# Shaping a minibinder against CsrA

A methionine sits in a loop between two strands of the bacterial carbon storage regulator, CsrA, offering a partner both a flexible, greasy side chain and a backbone that can form hydrogen bonds. The starting design, an 88-residue minibinder, meets it with two helices. Every structure and outcome here is computed, and none rests on a binding measurement.

The target sequence is: MQTEKITVRQPESGKTLEVVVLSKRADHIEVVIGEGVHSVKCDLSPSRNGLLYVGKVMGREIIYERSREQVQADIDRLNPLLRESKRR

The starting binder is: HRRFARLLDGMSERARRFIAEMYRANPELFASRDGVEVVFEVDGRRVTRRLSKRNLRILRGKALTHARAFGDPDFALVRFIDSLIELA

Computed backbone of the complex, before any changes:
Amino acid sequence: MQTEKITVRQPESGKTLEVVVLSKRADHIEVVIGEGVHSVKCDLSPSRNGLLYVGKVMGREIIYERSREQVQADIDRLNPLLRESKRR
Amino acid sequence: HRRFARLLDGMSERARRFIAEMYRANPELFASRDGVEVVFEVDGRRVTRRLSKRNLRILRGKALTHARAFGDPDFALVRFIDSLIELA
């Protein structure tokens, strides 16, 4: 699997950081901050209204500003075998 | 050994959270035959584990990755882990 990077934001400071995606599902995204043996994993879950994903790293909140529907569309677009029946 | 366990028992909430998160994601780091014995909480339960100097250095690297990502100038957890490394 090839490396995918996404940008997440810390709402408390407004700062953003680039993280590497380990797995991507509409209901759960796993990311890592940093590289190699020193990397830190964080789990992202969709917000109640589905408009973004939320996770916490040592009590610090991060968000991925993409809706559950957008992430599902991303997954469908990146996995052509799963979209075969949609293309006629 | 016991005195080191009590030192971690008095750690800040953020430090306790970090240790618990690292244990869940990297339980192998907390299974050394030698090194510093630590006491921490996971899911409301006290857990006692041992980390070698080598594994403490890995944990230090993860703490540093977090501090850099969130712009945390305190580095208090990194300094605490350094003190454990000197004792191991």

That methionine is the target's M58. The binder's first helix rests R17, F18 and E21 against it. The second helix runs from the target's V37–S39 loop across a nonpolar patch, where binder F70 lies against target Q10, I33, V57, R60 and I62. Target R60 also forms a salt bridge with binder D72 and sits near the like charge of binder R14.

Each variant is made from, and compared with, the best design so far, which at the outset is the starting design.

## The first helix and the methionine loop

Binder E21 leans on target M58 and hydrogen-bonds to its backbone. Is E to Y at position 21 predicted to hurt binding?

Yes, predicted binding suffers, and the starting design stays. The variant has no reliable placement on the target, so its contacts are unknown. Losing the glutamate's hydrogen bond may cost more than a ring can repay in this particular design.

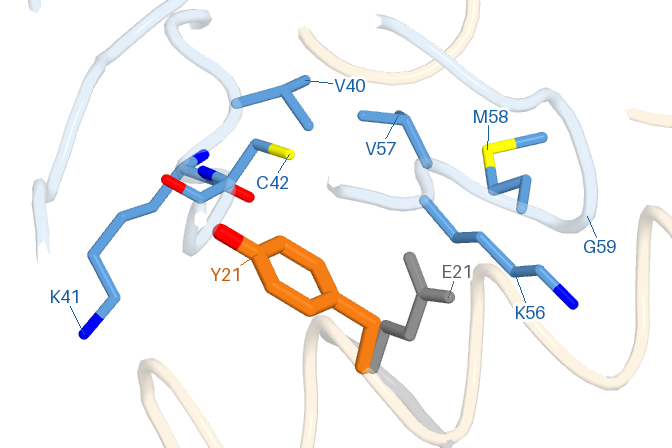
E to Y at position 21 is laid onto the earlier design's pose near target V40, K41, V57 and M58, with the old side chain gray, the new one orange and target residues blue. Here and below, any dashes link polar atoms that lie close in one sampled model; the discussion ignores those that don't recur across predictions.

Next along the helix, binder M22 makes no lasting contact with CsrA. Is it true that M to Y at position 22 would leave predicted binding unaffected?

No, binding is expected to drop, and methionine is kept. The modelled complex is uncertain, and no lost contact explains the result.

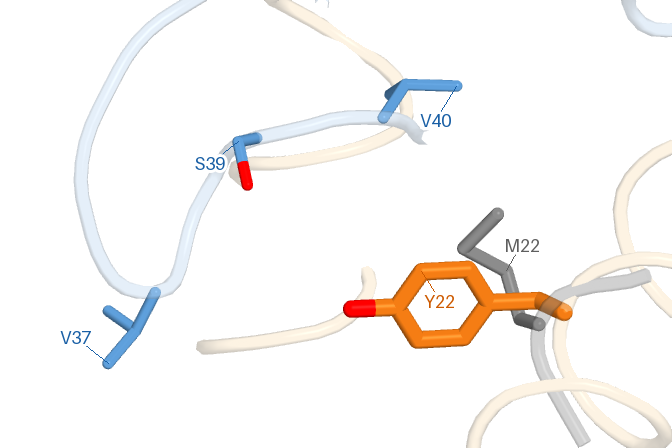
M to Y at position 22 is shown with target V37, S39 and V40.

## The second helix and the loop around target H38

Binder G61, in the second helix, only grazes target H38. Is predicted binding tighter or looser after G to D at position 61?

Looser, by the prediction, so glycine remains. No dependable pose emerges. Glycine has no side chain, and there may be too little room beside the target loop for an aspartate and the water its charge needs.

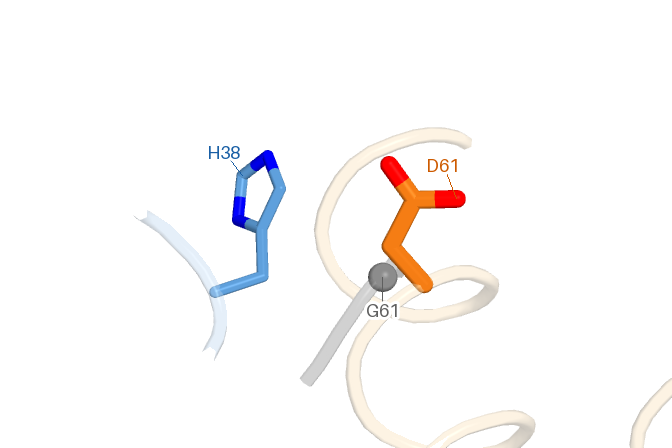
G to D at position 61 is shown beside target H38.

One turn along, binder T65 touches target I33 and V40 and hydrogen-bonds to the backbone of H38. Does T to Y at position 65 harm modelled binding?

Yes, modelled binding weakens, and the substitution is dropped. The new contacts cannot be read with confidence. Tyrosine keeps a hydroxyl but carries it at the far end of a ring, probably too far out to make threonine's bond.

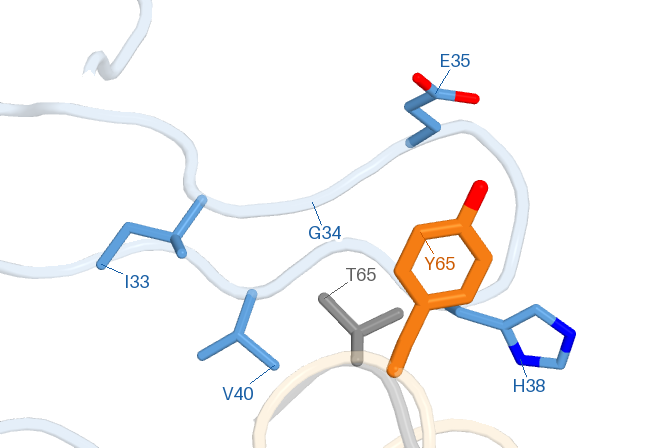
T to Y at position 65 appears among target I33, G34, H38 and V40.

Binder K62 lies along target H38 and hydrogen-bonds to the backbone of V37 and S39. Would K to G at position 62 leave computed binding as it is?

No, computed binding falls, and lysine stays. The pose is unresolved, but glycine has nothing with which to replace the lysine's bonds, and its flexibility may also loosen the helix.

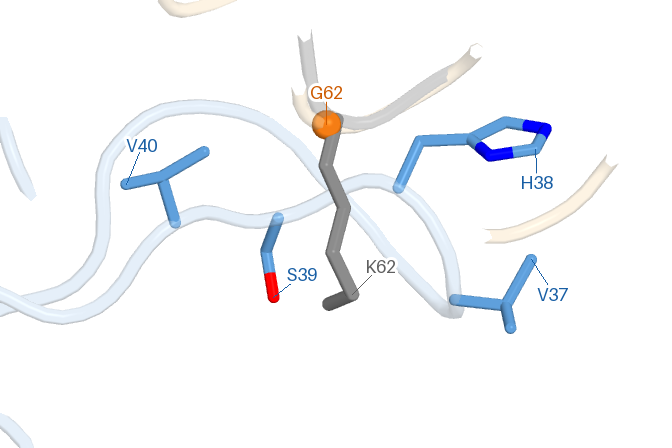
K to G at position 62 is overlaid on the earlier pose, with target V37, H38, S39 and V40.

Binder G61 still has just its faint contact with target H38. Should we expect tighter or looser binding after G to H at position 61?

Looser binding is predicted, with no trustworthy pose, and the variant is set aside. Histidine and aspartate differ in shape and charge, so their shared result suggests a shortage of space.

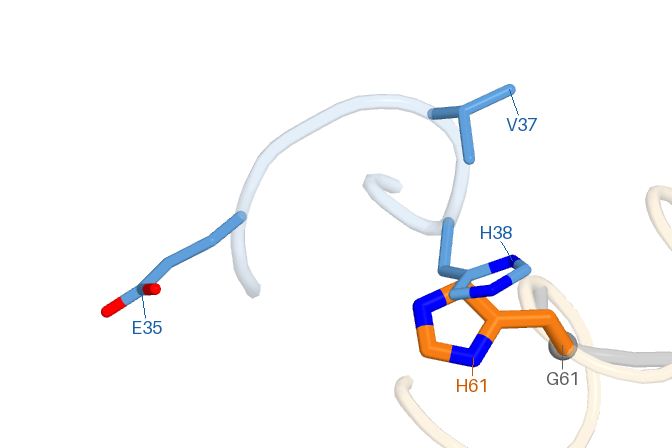
G to H at position 61 is overlaid on the earlier pose near target E35, V37 and H38.

## The binder's loops and the face of its second helix

Binder A5 sits in a loop and has no regular partner on the target. Does A to L at position 5 hurt predicted binding?

No, the prediction is essentially neutral, and the best design so far keeps alanine. Even this variant lacks a reliable pose. That hints that the starting complex is only marginally settled, so an uncertain pose alone says little about any one contact.

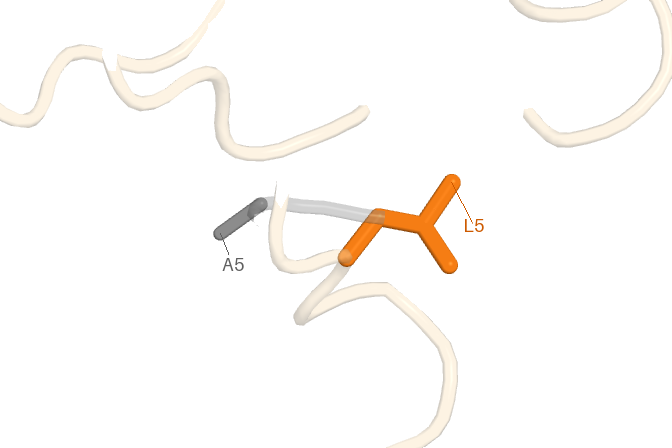
A to L at position 5 is overlaid on the earlier pose, with no target residue near enough to draw.

Binder K62 offers its charged tip to the backbone of target V37 and S39. Is it true that K to R at position 62 makes no difference to modelled binding?

No, modelled binding declines, and lysine is retained. Where the arginine lands is unclear. It preserves the positive charge, so the loop may also depend on lysine's reach and compact tip.

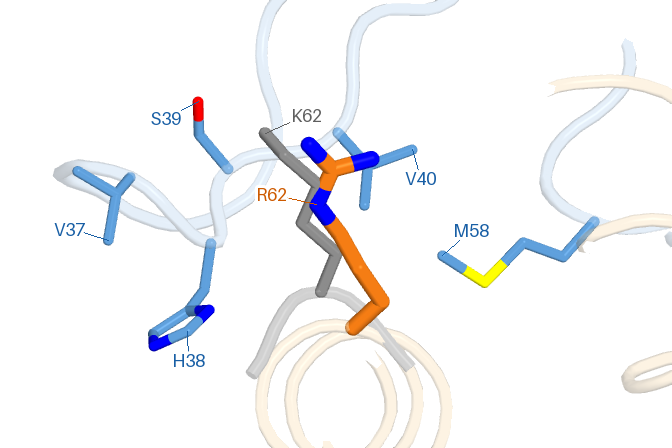
K to R at position 62 is shown with target V37, H38, S39 and V40.

Binder T65 sits against target I33 and V40 while bonding to the H38 backbone. Does the prediction come out tighter or looser after T to Q at position 65?

Looser, and the variant goes no further. Its modelled placement is doubtful. Glutamine can form hydrogen bonds, but its longer arm may overshoot a partner that threonine reaches at close range.

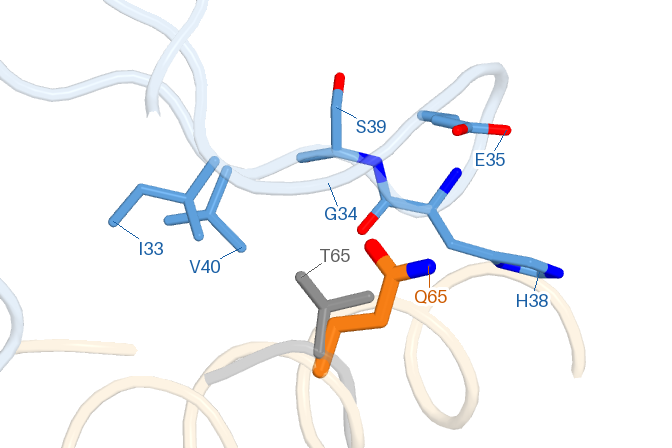
T to Q at position 65 is overlaid on the earlier pose among target I33, H38, S39 and V40.

Binder E28, in a loop, has no consistent contact with the target. Is E to R at position 28 expected to damage binding?

Yes, predicted binding suffers, so glutamate stays. The complex is poorly defined, and the contacts offer no explanation for the cost of reversing this charge.

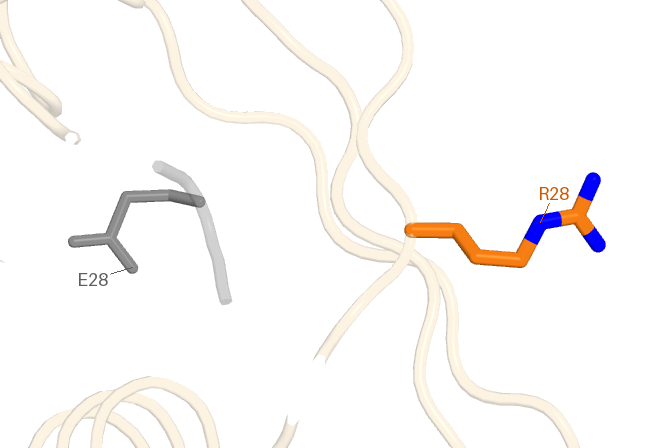
E to R at position 28 is overlaid on the earlier pose, with no target residue within drawing distance.

The binder's I58, in the second helix, rests on the target's V37. Would predicted binding be unchanged by I to A at position 58?

No, it is predicted to drop, and isoleucine is kept. No firm pose is available, but alanine's methyl group is probably too short to cover the valine.

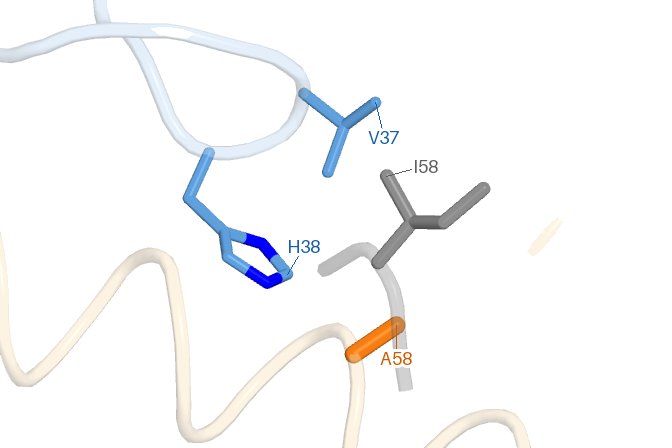
I to A at binder position 58 is shown beside target V37 and H38.

Binder K62 touches target H38 and bonds to the backbone on either side of it. Is computed binding tighter or looser after K to Q at position 62?

Computed binding is looser, the pose is uncertain, and the starting design holds. Glutamine can donate hydrogen bonds but is shorter and uncharged. Together with glycine and arginine, it suggests that lysine's length, charge and tip shape work as a set.

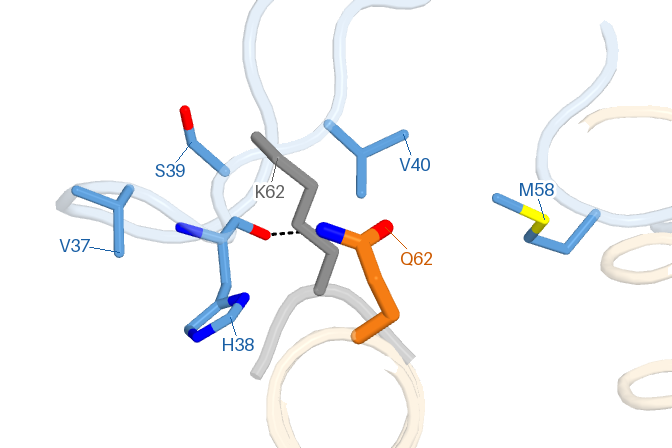
K to Q at position 62 appears with target V37, H38, S39 and V40.

## The second helix between target H38 and M58

Binder H66 presses on target V57 and M58 and hydrogen-bonds to the V57 backbone. Does H to Y at position 66 hurt predicted binding?

No, it actually helps, and the predicted gain is large. This variant becomes the best design so far. Y66 still lies against V57 and M58 but gives up the hydrogen bond, while binder R17 gains one to the backbone of target M58. A less polar side chain probably suits these greasy neighbors, and the new R17 bond may contribute.

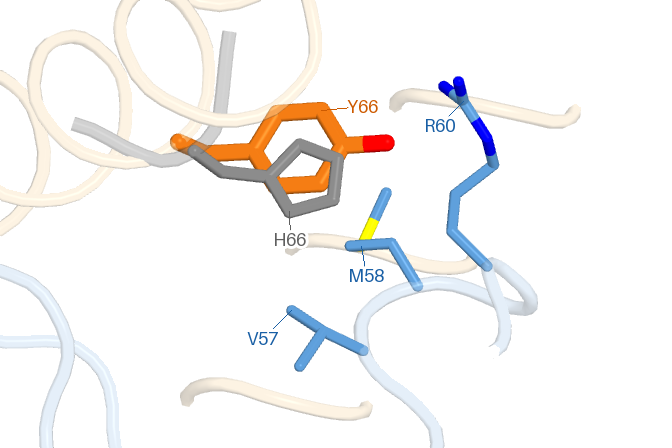
H to Y at position 66 is shown with target V57, M58 and R60.

Beside the new Y66, binder T65 keeps its contacts with target I33 and V40 and its bond to the H38 backbone. Is it true that T to V at position 65 would leave modelled binding unaffected?

No, modelled binding falls steeply, and threonine stays. V65 touches target I33, G34, H38 and V40, but the hydrogen bond is gone. Elsewhere, binder R17 reaches target G59, binder K62 reaches target V40, and binder I58 makes a backbone hydrogen bond with target H38. These additions do not make up the loss. Valine is nearly threonine's shape, with a methyl in place of the hydroxyl, so that hydroxyl is very likely what this position needs.

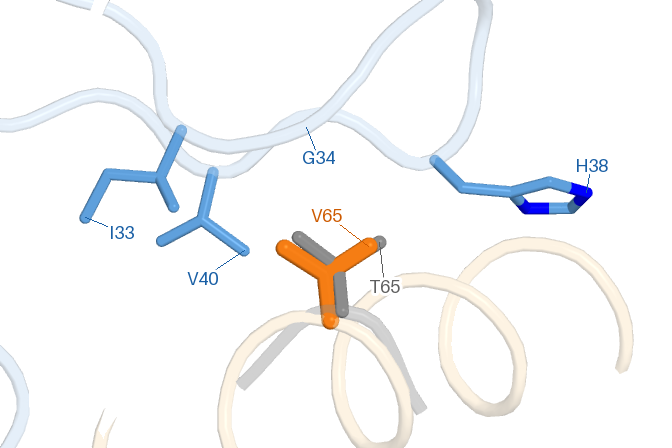
T to V at position 65 appears among target I33, G34, H38 and V40.

Binder G61 brushes target H38 in the Y66 design too. Is binding predicted to be tighter or looser after G to T at position 61?

Much looser, with no convincing modelled pose, so glycine is kept. An acidic, an aromatic and a small polar side chain have all fared worse here, which fits a helix that must pass very close to the target loop.

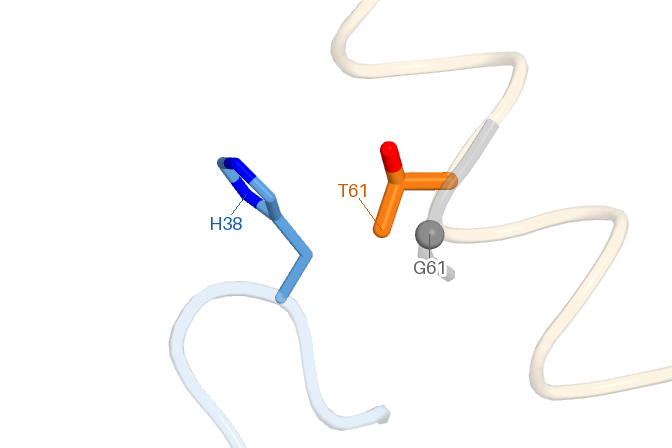
G to T at position 61 is shown next to target H38.

Binder Y66 lays its ring on target V57 and M58. Does Y to L at position 66 weaken computed binding?

No, computed binding improves, and leucine is carried forward. L66 keeps both contacts and adds target V40. Binder K62 also meets V40, and binder R17 meets target G59. In exchange, binder T65 loses touch with V40, and binder F70 loses a backbone hydrogen bond with target R60. The progression from histidine through tyrosine to leucine suggests that this spot rewards nonpolar fit and needs neither a ring nor a polar group.

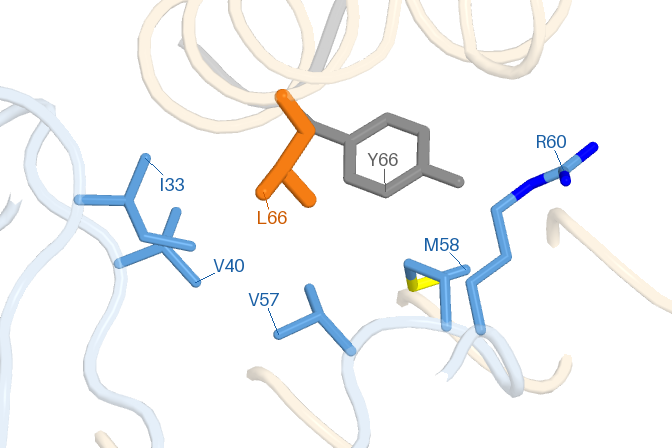
Y to L at position 66 is shown among target I33, V40, V57 and M58.

In the L66 design, binder K62 lies over target H38 and V40 and still bonds to the backbone of V37 and S39. Would K to F at position 62 leave predicted binding intact?

No, predicted binding drops sharply, and lysine remains. F62 keeps the contacts with H38 and V40, but its ring cannot make the hydrogen bonds. Binder I58 also parts from target V37 and binder R17 loses its bond to target M58, while binder R14 comes against target R60. Covering the loop appears to be a poor replacement for bonding to its backbone.

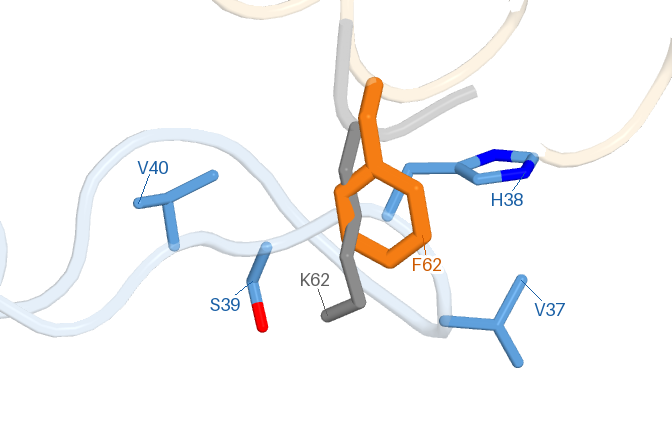
K to F at position 62 is shown with target V37, H38, S39 and V40.

## The first helix beside target M58

In the best design so far, which carries L66, binder E21 touches target M58 and hydrogen-bonds to its backbone. Is modelled binding tighter or looser after E to Y at position 21?

Tighter, in the model, and the substitution is kept. Y21 spreads across target V40, V57 and M58 and hydrogen-bonds to the backbone of K41. Binder M22 now touches target V40, and binder F70 regains its backbone bond with target R60. Binder R17 loses its bond to target M58 and its contact with G59.

Tyrosine seems to suit this site because its ring covers nonpolar surface while its hydroxyl reaches a strand's backbone. Yet the same substitution lowers predicted binding in the starting design. The two backgrounds differ only at position 66, so the benefit depends on that residue. Y21 and L66 share target V40 and V57, and leucine may leave the ring a better surface to settle on than histidine does.

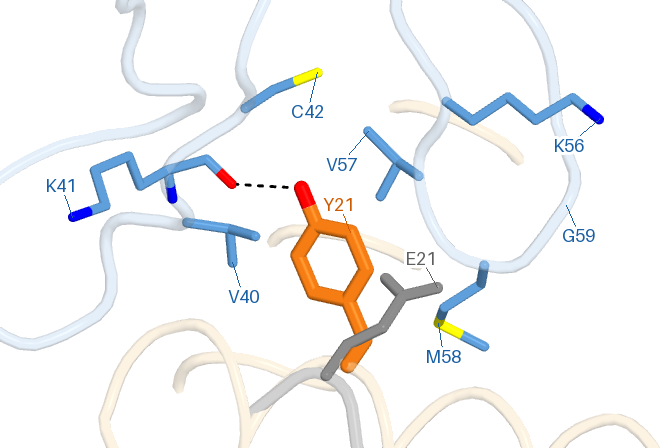
E to Y at position 21 is shown with target V40, K41, V57 and M58.

## The whole interface

The best design overall carries E to Y at position 21 and H to L at position 66, the latter reached by way of tyrosine. It is predicted to bind far better than the starting design, and its interface is modelled with confidence.

Its sequence is: HRRFARLLDGMSERARRFIAYMYRANPELFASRDGVEVVFEVDGRRVTRRLSKRNLRILRGKALTLARAFGDPDFALVRFIDSLIELA

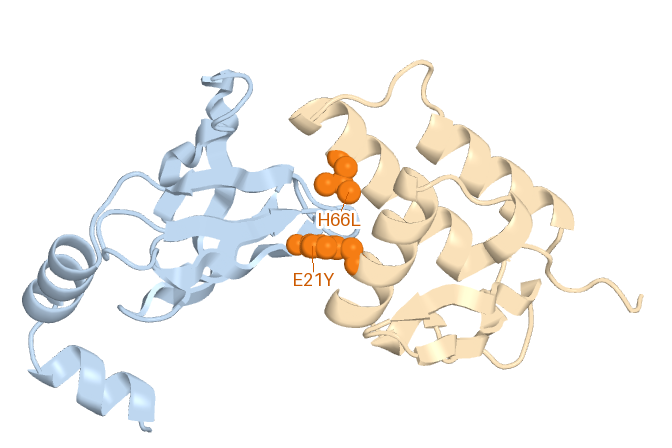
The final complex shows the target in pale blue and the binder in pale orange, with side chains that differ from the start as orange spheres.

The predictions favor nonpolar cover for the target's V40, V57 and M58. Leucine does best of the residues tried at binder position 66, and with it in place, tyrosine at position 21 adds both cover and a hydrogen bond. Binder R17, F18 and M22 line the same patch. Nearby, binder F70 lies against target Q10, L17, I33, V57, R60 and I62, and binder A69 makes a backbone hydrogen bond with Q10. No variant tests binder R17, F18, A69 or F70, so their roles rest on modelled contacts alone.

At the target's V37–S39 loop, the predictions favor precise hydrogen bonds to the backbone, from lysine at binder position 62 and threonine at 65. They also favor glycine at 61, probably for clearance, and isoleucine at 58 to cover target V37. They disfavor adding a side chain at 61, trimming 58 to alanine, or replacing 62 or 65, even with close chemical relatives. Tyrosine at 22 and arginine at 28 also fare worse, at least in the starting design. The favored binder is greasy where it meets the target's V40, V57 and M58, and polar where it meets the backbone around H38.